# A nanobody against the acidic loops of a methyltransferase DNA-binding protein

An aspartate on an acidic loop marks this site, with all three CDRs of the starting nanobody converging on it. It belongs to a Planctomycetaceae protein containing a methylated-DNA-[protein]-cysteine S-methyltransferase DNA binding domain.

Target: MSSSRAQAVADVLYELKQAEKLGTLTGVARKAGFNPGVNGKTALNVLDNVRREWPHLQWWRVVKDDGTLCFSEQADLLTRQGISVADDGKSVLVDERVVMEFTAEALSTPKKPVPMN

Starting nanobody: QVQLVESGGGVVQPGRSLRLSCAASGSTFSDYMMGWYRQAPGKQRELVASINSDGSRTNYADSVKGRFTISRDNSKNTMYLQMNSLKPEDTAVYYCYAVPKDVKSLFDVSPYFYWGQGTQVTVSS

Predicted starting complex, target first:
């Protein structure tokens, strides 16, 4: 366990909270200055340590890179904050603009119109 | 594909109730999860409540939990939002939506949402 990695992730969670956005495991790890690991496994382990040590932080803003939830308890926390989850409760239903852009690859996808009327 | 028509909006005094309905046509209703968003002037659209395709899971925003109840009747192809103890802060255009139940996030979900036209709810003395 690395307290410096956990503290760096906690700082990124504060940025997500201020922006009212979600983050991906890979994006959060890179912003925090460490390698996310194979399929984000290192990032997930660090996030789990943050969740256990500082449960009051908004760790539930972090999802896997494909939008699936990292922990089963996230579904309720996300929906209570107005973020849609899928029919099975296991992934978020959001557009890219809800996800924090930590890297240039997050900028490249053409945005579709927000469903409004 | 699925077409959605809201009804039940109106002007009411604080503390009163309204019931919104969303009637679906054109497709098998049970293939869709559904819900309600609302948008007040000058604010971002926000999720109010959702209900999965078979009705076994419901979710509510903190701002409405305990006051609003979402339900669905798949035999009538209709979803409902019972809104009790209405507050001026609930004033908004309410939109029903439907999403096919097998959709998963790719961070580009807008094309999979079907929307109603919206119904105005105004809570004022």
């Amino acid at each position: 366990m690395s307290s410096s990695r956990a503290q760096a992730v906690a700082d990124v969670l504060y940025e997500l909270k201020q922006a009212e956005k979600l983050g991906t495991l890979t994006g959060v790890a890179r912003k925090a200055g460490f390698n996310p690991g194979v399929n984000g496994k290192t990032a997930l382990n660090v996030l789990d340590n943050v969740r256990r040590e500082w449960p009051h932080l908004q760790w539930w803003r972090v999802v896997k890179d494909d939008g699936t939830l990292c922990f089963s308890e996230q579904a309720d926390l996300l929906t209570r904050q107005g973020i849609s989850v899928a029919d099975d409760g296991k992934s978020v239903l959001v557009d890219e603009r809800v996800v924090m852009e930590f890297t240039a690859e997050a900028l490249s996808t053409p945005k579709k119109p927000v469903p409004m009327n | 594909q699925v077409q959605l028509v809201e009804s039940g909006g109106g002007v009411v005094q604080p503390g009163r109730s309204l019931r919104l309905s969303c009637a679906a046509s054109g497709s098998t209703f049970s293939d869709y999860m559904m819900g309600w968003y609302r948008q007040a002037p000058g604010k971002q659209r926000e999720l109010v409540a959702s209900i999965n395709s078979d009705g076994s899971r419901t979710n509510y925003a903190d701002s409405v939990k305990g006051r609003f109840t979402i339900s669905r009747d798949n035999s009538k192809n209709t979803m409902y939002l019972q809104m009790n103890s209405l507050k001026p802060e609930d004033t908004a255009v309410y939109y029903c939506y439907a999403v096919p139940k097998d959709v998963k996030s790719l961070f580009d979900v807008s094309p999979y949402f079907y929307w109603g036209q919206g119904t105005q709810v105004t809570v004022s003395s």

Nothing here is measured: the structures are computed, and each binding change reflects how a prediction model rates that variant's interface. Numbering is sequential along each chain, with no antibody scheme.

At the start, the binder's S53 hydrogen-bonds to that aspartate, target D87, while M33, N52 and K101 pack around it. CDR3 follows target V92 to E96, with binder F107 resting against target T24, G67, V94 and V99. Each design mutates the template, the best nanobody so far, and its mutations are kept only if it becomes the new template.

## CDR2 and the middle of CDR3

The design with N52S, S53E and D108G is predicted to bind much more weakly. No reliable pose emerges, but glutamate at 53 would put a negative charge where serine hydrogen-bonds to target D87. That may outweigh any relief from removing the binder's aspartate near target D95.

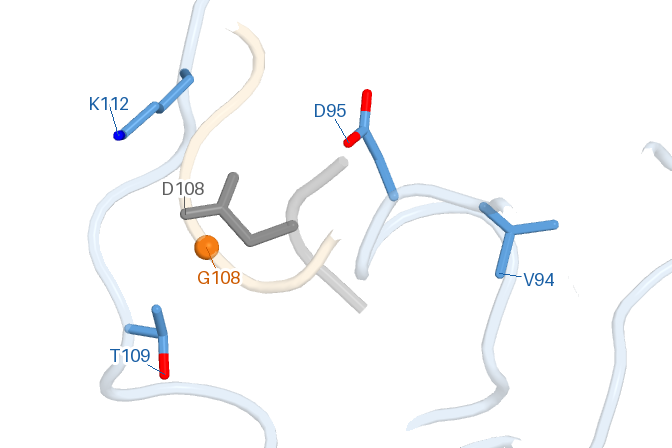
D108G laid onto the template's pose near target V94 and D95, with the old side chain gray, the new residue orange and target residues blue. Throughout, dashed lines are the polar contacts of just the one model drawn; the text counts only contacts that most of the models share.

N59R, S105G and L106I together are expected to enhance affinity greatly, and this becomes the template. Binder N59 hydrogen-bonds to T79 on a target helix; the longer, positive arginine packs against A75 and T79 and forms a salt bridge with D76. Glycine at 105 gives up serine's hydrogen bond to the target V92 backbone, and I106 only grazes the surface. Binder F113 also settles against target L93. The salt bridge is an attractive explanation, though no mutation is tested alone.

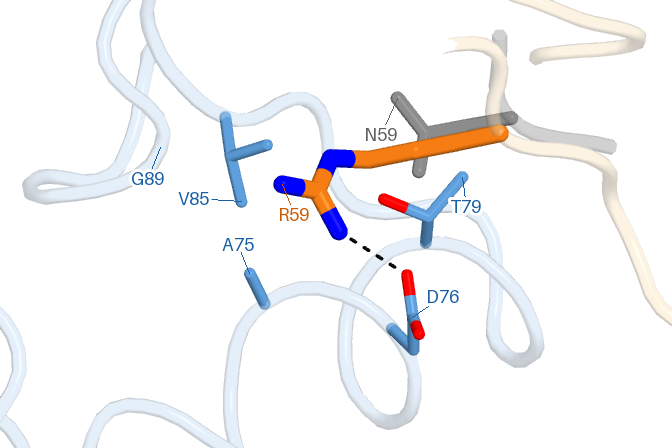
N59R beside target A75, D76 and T79.

With S53Y, F107Y and D108E, predicted affinity falls sharply, and the binder cannot be placed with confidence. Tyrosine may be too bulky to replace the serine at target D87, and glutamate keeps a negative charge near target D95.

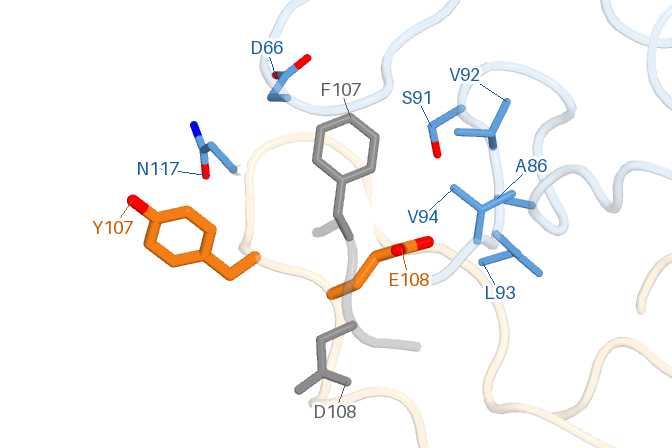
F107Y and D108E overlaid on the template's pose, with target D66, V92, L93 and V94.

Combining R59N, G105A and F107Y is expected to reduce affinity greatly. Asparagine recovers its hydrogen bond to target T79 but forfeits the D76 salt bridge. Binder A105 and Y107 both bond to the target V94 backbone, yet the ring at 107 packs less extensively and binder F113 leaves target L93. The new bonds apparently do not cover these losses.

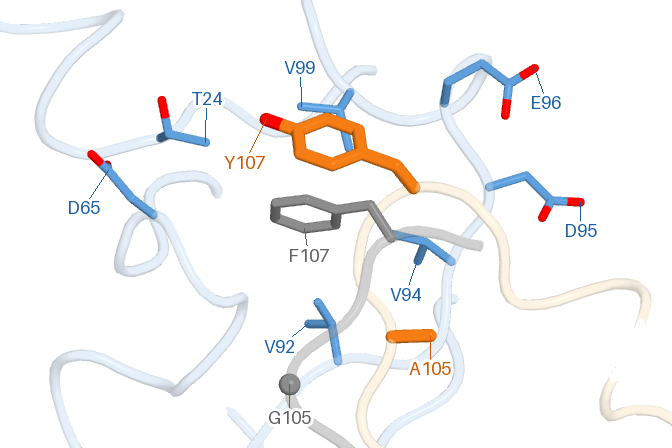
F107Y and G105A among target V92, V94, E96 and V99.

A design carrying S53Y, K101R, K104S and G105Q is predicted to bind far more weakly. Its pose is uncertain, but it alters two contacts with target D87 and removes the lysine that pairs with target D88, plausibly loosening the hold on the acidic loop.

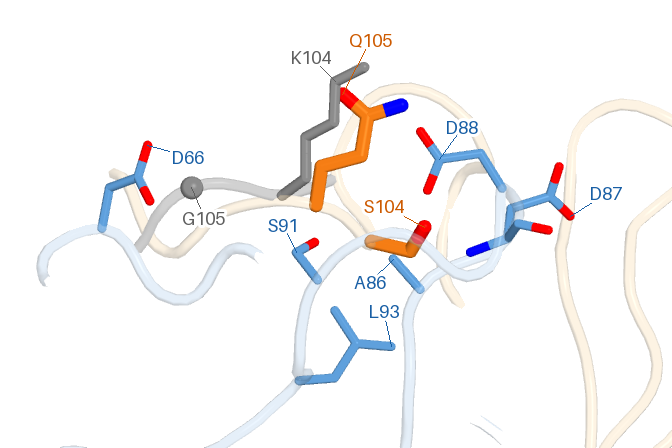
G105Q and K104S laid onto the template's pose near target D87, D88 and S91.

## CDR3 along the target backbone

S56D, F107Y and F113Y are predicted to make the nanobody bind more tightly, and all three join the template. Binder Y113 keeps the packing on target L93 and hydrogen-bonds to target S84, which loses its bond to framework Y37. Binder D56 makes no lasting contact.

Y107 gives up the phenylalanine's packing and pairs its backbone with target V94 as well as E96. In this template, binder I106 occupies the patch at target G67, V94, E96 and V99, while G105 makes backbone bonds to target S91, V92 and V94. The arrangement resembles strand pairing and may contribute to the gain.

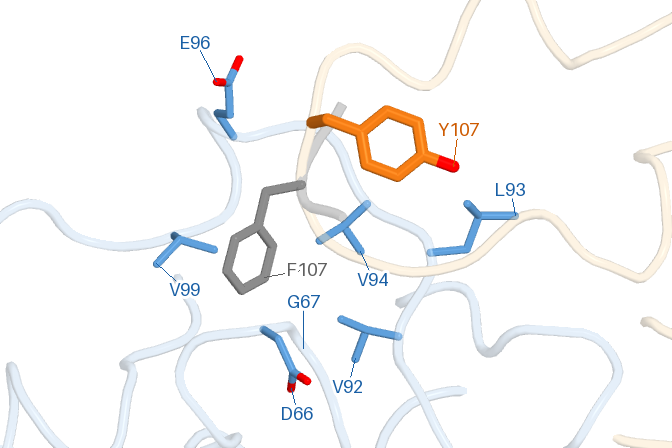
F107Y with target G67, V94, E96 and V99.

Introducing D108R, P111L and Y112F is expected to reduce affinity substantially. Arginine trades a like charge near target D95 for a salt bridge with E96, and positions 111 and 112 have no stable contact before or after. Binder Y113 loses its packing on target L93, but V103 gains some there, and V109 and S110 bond to target D95. The contacts do not explain so large a drop.

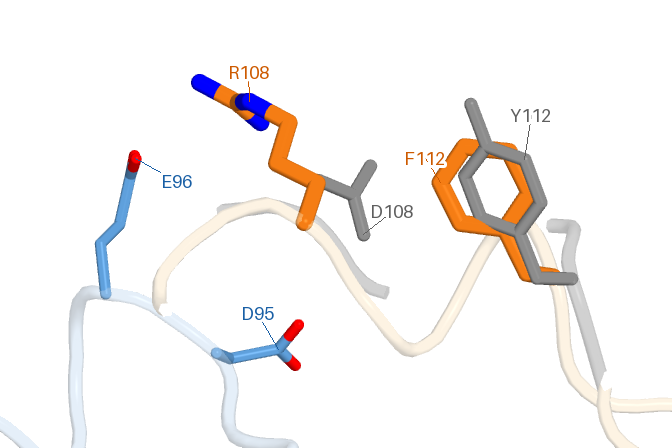
D108R and Y112F with target D95 and E96.

## The helix contact and the flanking loops

The design with N52S, R57I, R59G and V103T is predicted to bind much more weakly. Packing on target D87 and the salt bridge to D76 both disappear. The nanobody adopts another pose, with I57 brushing target R52 and G59 brushing target E53 and W54, which suggests that the original CDR2 side chains help set its orientation.

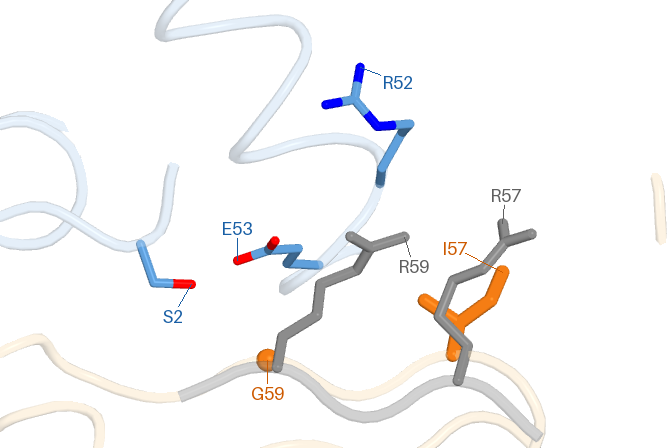
R59G and R57I near target R52 and E53, with the old binder laid onto the new pose.

For R59H, G105V and V109F, the prediction is a large loss of affinity, with no dependable pose. Histidine lacks arginine's reach and reliable charge for target D76. Branched valine could disturb the backbone pairing at 105, and phenylalanine adds bulk against target L93 and V94.

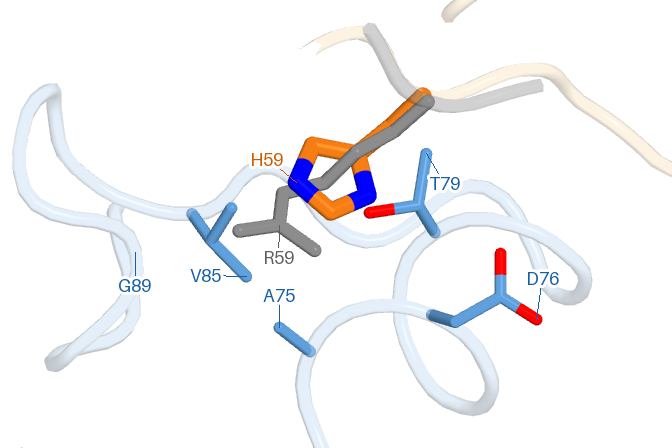
R59H beside target A75, D76 and T79.

N52H, I106H and Y113W are expected to reduce affinity markedly. Neither histidine holds a contact, so packing on target D87 and on the patch around target V99 is lost at those positions. The pose changes, with binder W113 lying against target Y14, K17, H56 and L57. A polar ring may be a poor substitute for isoleucine on that largely nonpolar patch.

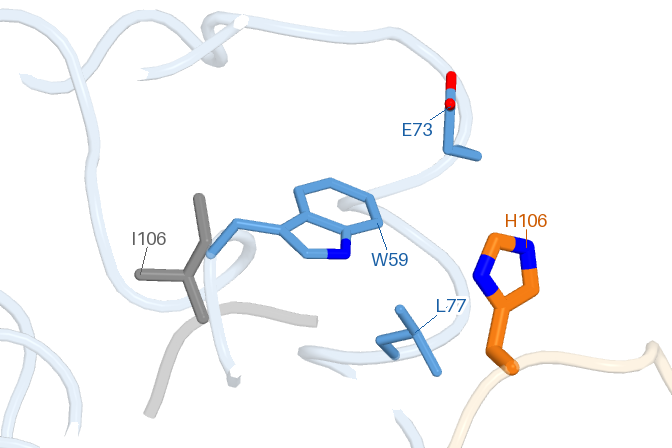
I106H with target W59, E73 and L77, the old binder superposed on the new pose.

With M33F, R57P, R59S and Y113E, the nanobody is predicted to bind far more weakly and has no convincing placement. Serine cannot form the salt bridge to target D76, and glutamate replaces a ring on target L93 with a charge near an already acidic surface. Proline may also distort CDR2.

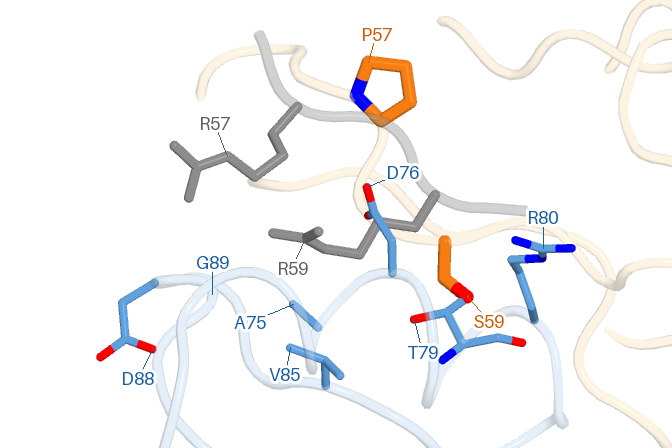
R59S and R57P overlaid on the template's pose near target D76, T79 and D88.

The combination of R59Q, G105S, Y107N and Y113H is expected to reduce affinity greatly. Without a trustworthy pose the cause is open, but neutral glutamine gives up the charge pairing with target D76, while two residues that pair with the target backbone change at once.

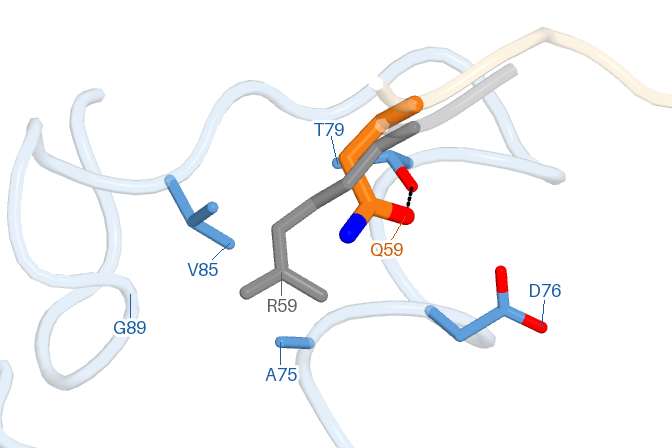
R59Q beside target A75, D76 and T79.

A design with N52D, S53L, Y107N and D108L is predicted to bind much more weakly. Its pose is unresolved, though target D87 would face a like charge at 52 and lose its hydroxyl partner at 53.

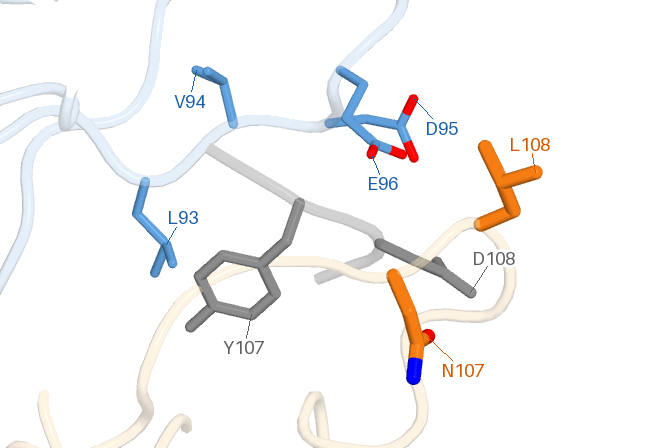
Y107N and D108L laid onto the template's pose along target L93 to E96.

## CDR3 beside target S91 to E96

D108R, V109S, P111L and Y112F are expected to enhance affinity, and this design becomes the template. Binder R108 packs against target E96 and forms a salt bridge with it. S109 gives up valine's packing on target L93 and V94, while Y107 now lies on L93, V94 and D95. Binder F112 takes over at target L93 from Y113, which also loses its bond to target S84.

Only V109S separates this from the earlier D108R, P111L and Y112F design, so it makes the difference in this background. Serine has no stable contact itself; it probably helps by leaving room for the aromatic rings.

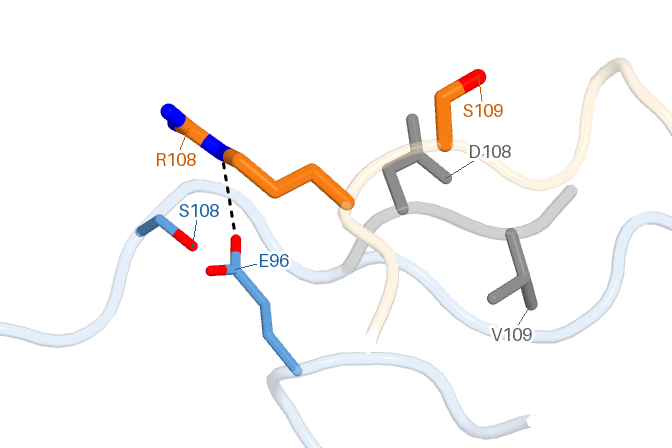
D108R and V109S with target E96 and S108, the old binder laid onto the new pose.

With G105S, I106L and Y107F, predicted binding is much weaker. Binder F107 returns to the patch at target G67 and V99, L106 disengages, and R108 loses its salt bridge to target E96. S105 still bonds to target S91 and V92, but no longer to V94. These conservative mutations together seem to shift the loop's register.

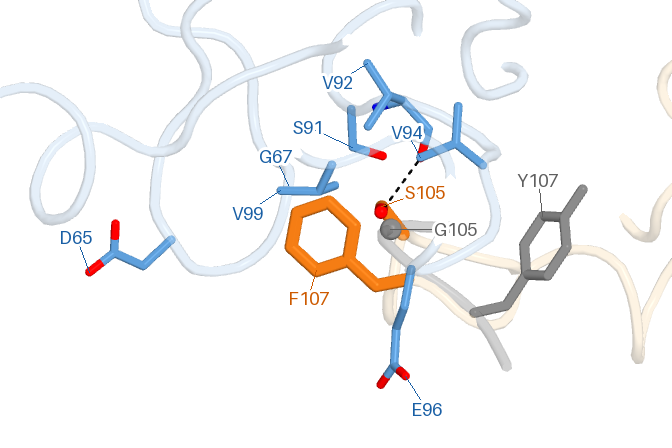
Y107F and G105S among target G67, S91, V92, V94 and V99.

S53D, R57Q, G105I and R108K are expected to reduce affinity steeply, and no pose is secure. Aspartate at 53 would confront target D87, and isoleucine may crowd the close backbone approach at 105. The arginines that engage the target's D88 backbone and E96 are also replaced.

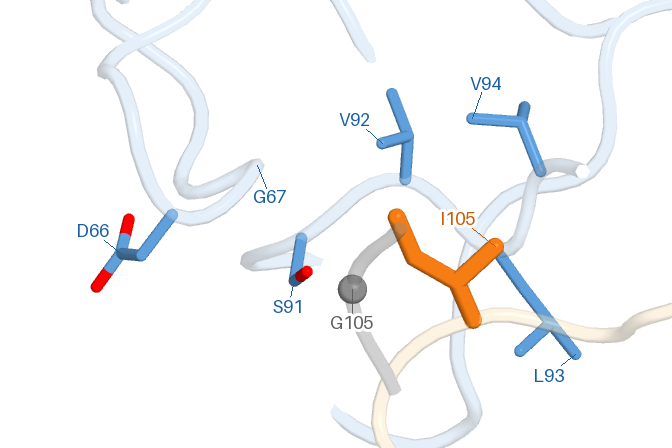
G105I overlaid on the template's pose near target S91, V92 and V94.

The design with R59Y, G105Y and Y113V is predicted to bind far more weakly. It cannot be positioned reliably, but likely causes are the missing charge opposite target D76 and a large ring where glycine lies against the target backbone.

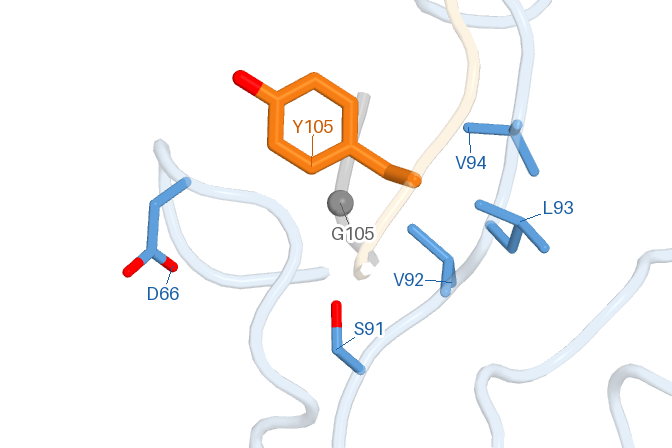
G105Y laid onto the template's pose near target D66, S91, V92 and V94.

## The whole interface

The best design carries S56D, N59R, S105G, L106I, F107Y, D108R, V109S, P111L, Y112F and F113Y. It is predicted to bind much more tightly than the start, with a confidently modelled interface.

Its sequence: QVQLVESGGGVVQPGRSLRLSCAASGSTFSDYMMGWYRQAPGKQRELVASINSDGDRTRYADSVKGRFTISRDNSKNTMYLQMNSLKPEDTAVYYCYAVPKDVKGIYRSSLFYYWGQGTQVTVSS

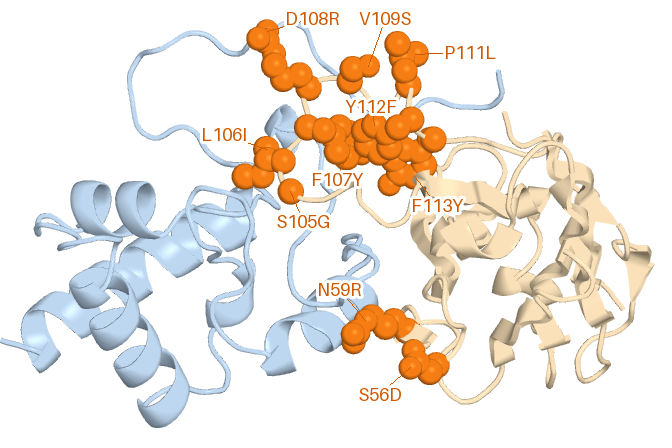
The final complex, with the target pale blue, the binder pale orange and side chains that differ from the start as orange spheres.

The predictions favor a binder that answers this target's acids with positive side chains: R59 for target D76, K104 for D88 and R108 for E96. Around target D87 they favor keeping the small, neutral, polar N52 and S53. In CDR3 they favor glycine at 105 for close backbone pairing, isoleucine at 106 for the patch at target G67 and V99, and aromatic rings at 107 and 112 over target L93, accompanied by serine rather than valine at 109.

They disfavor designs with acidic or bulky residues facing target D87, without arginine at 59, or with a side chain at 105. Those mutations always come with others, so each preference is an inference from the pattern across designs.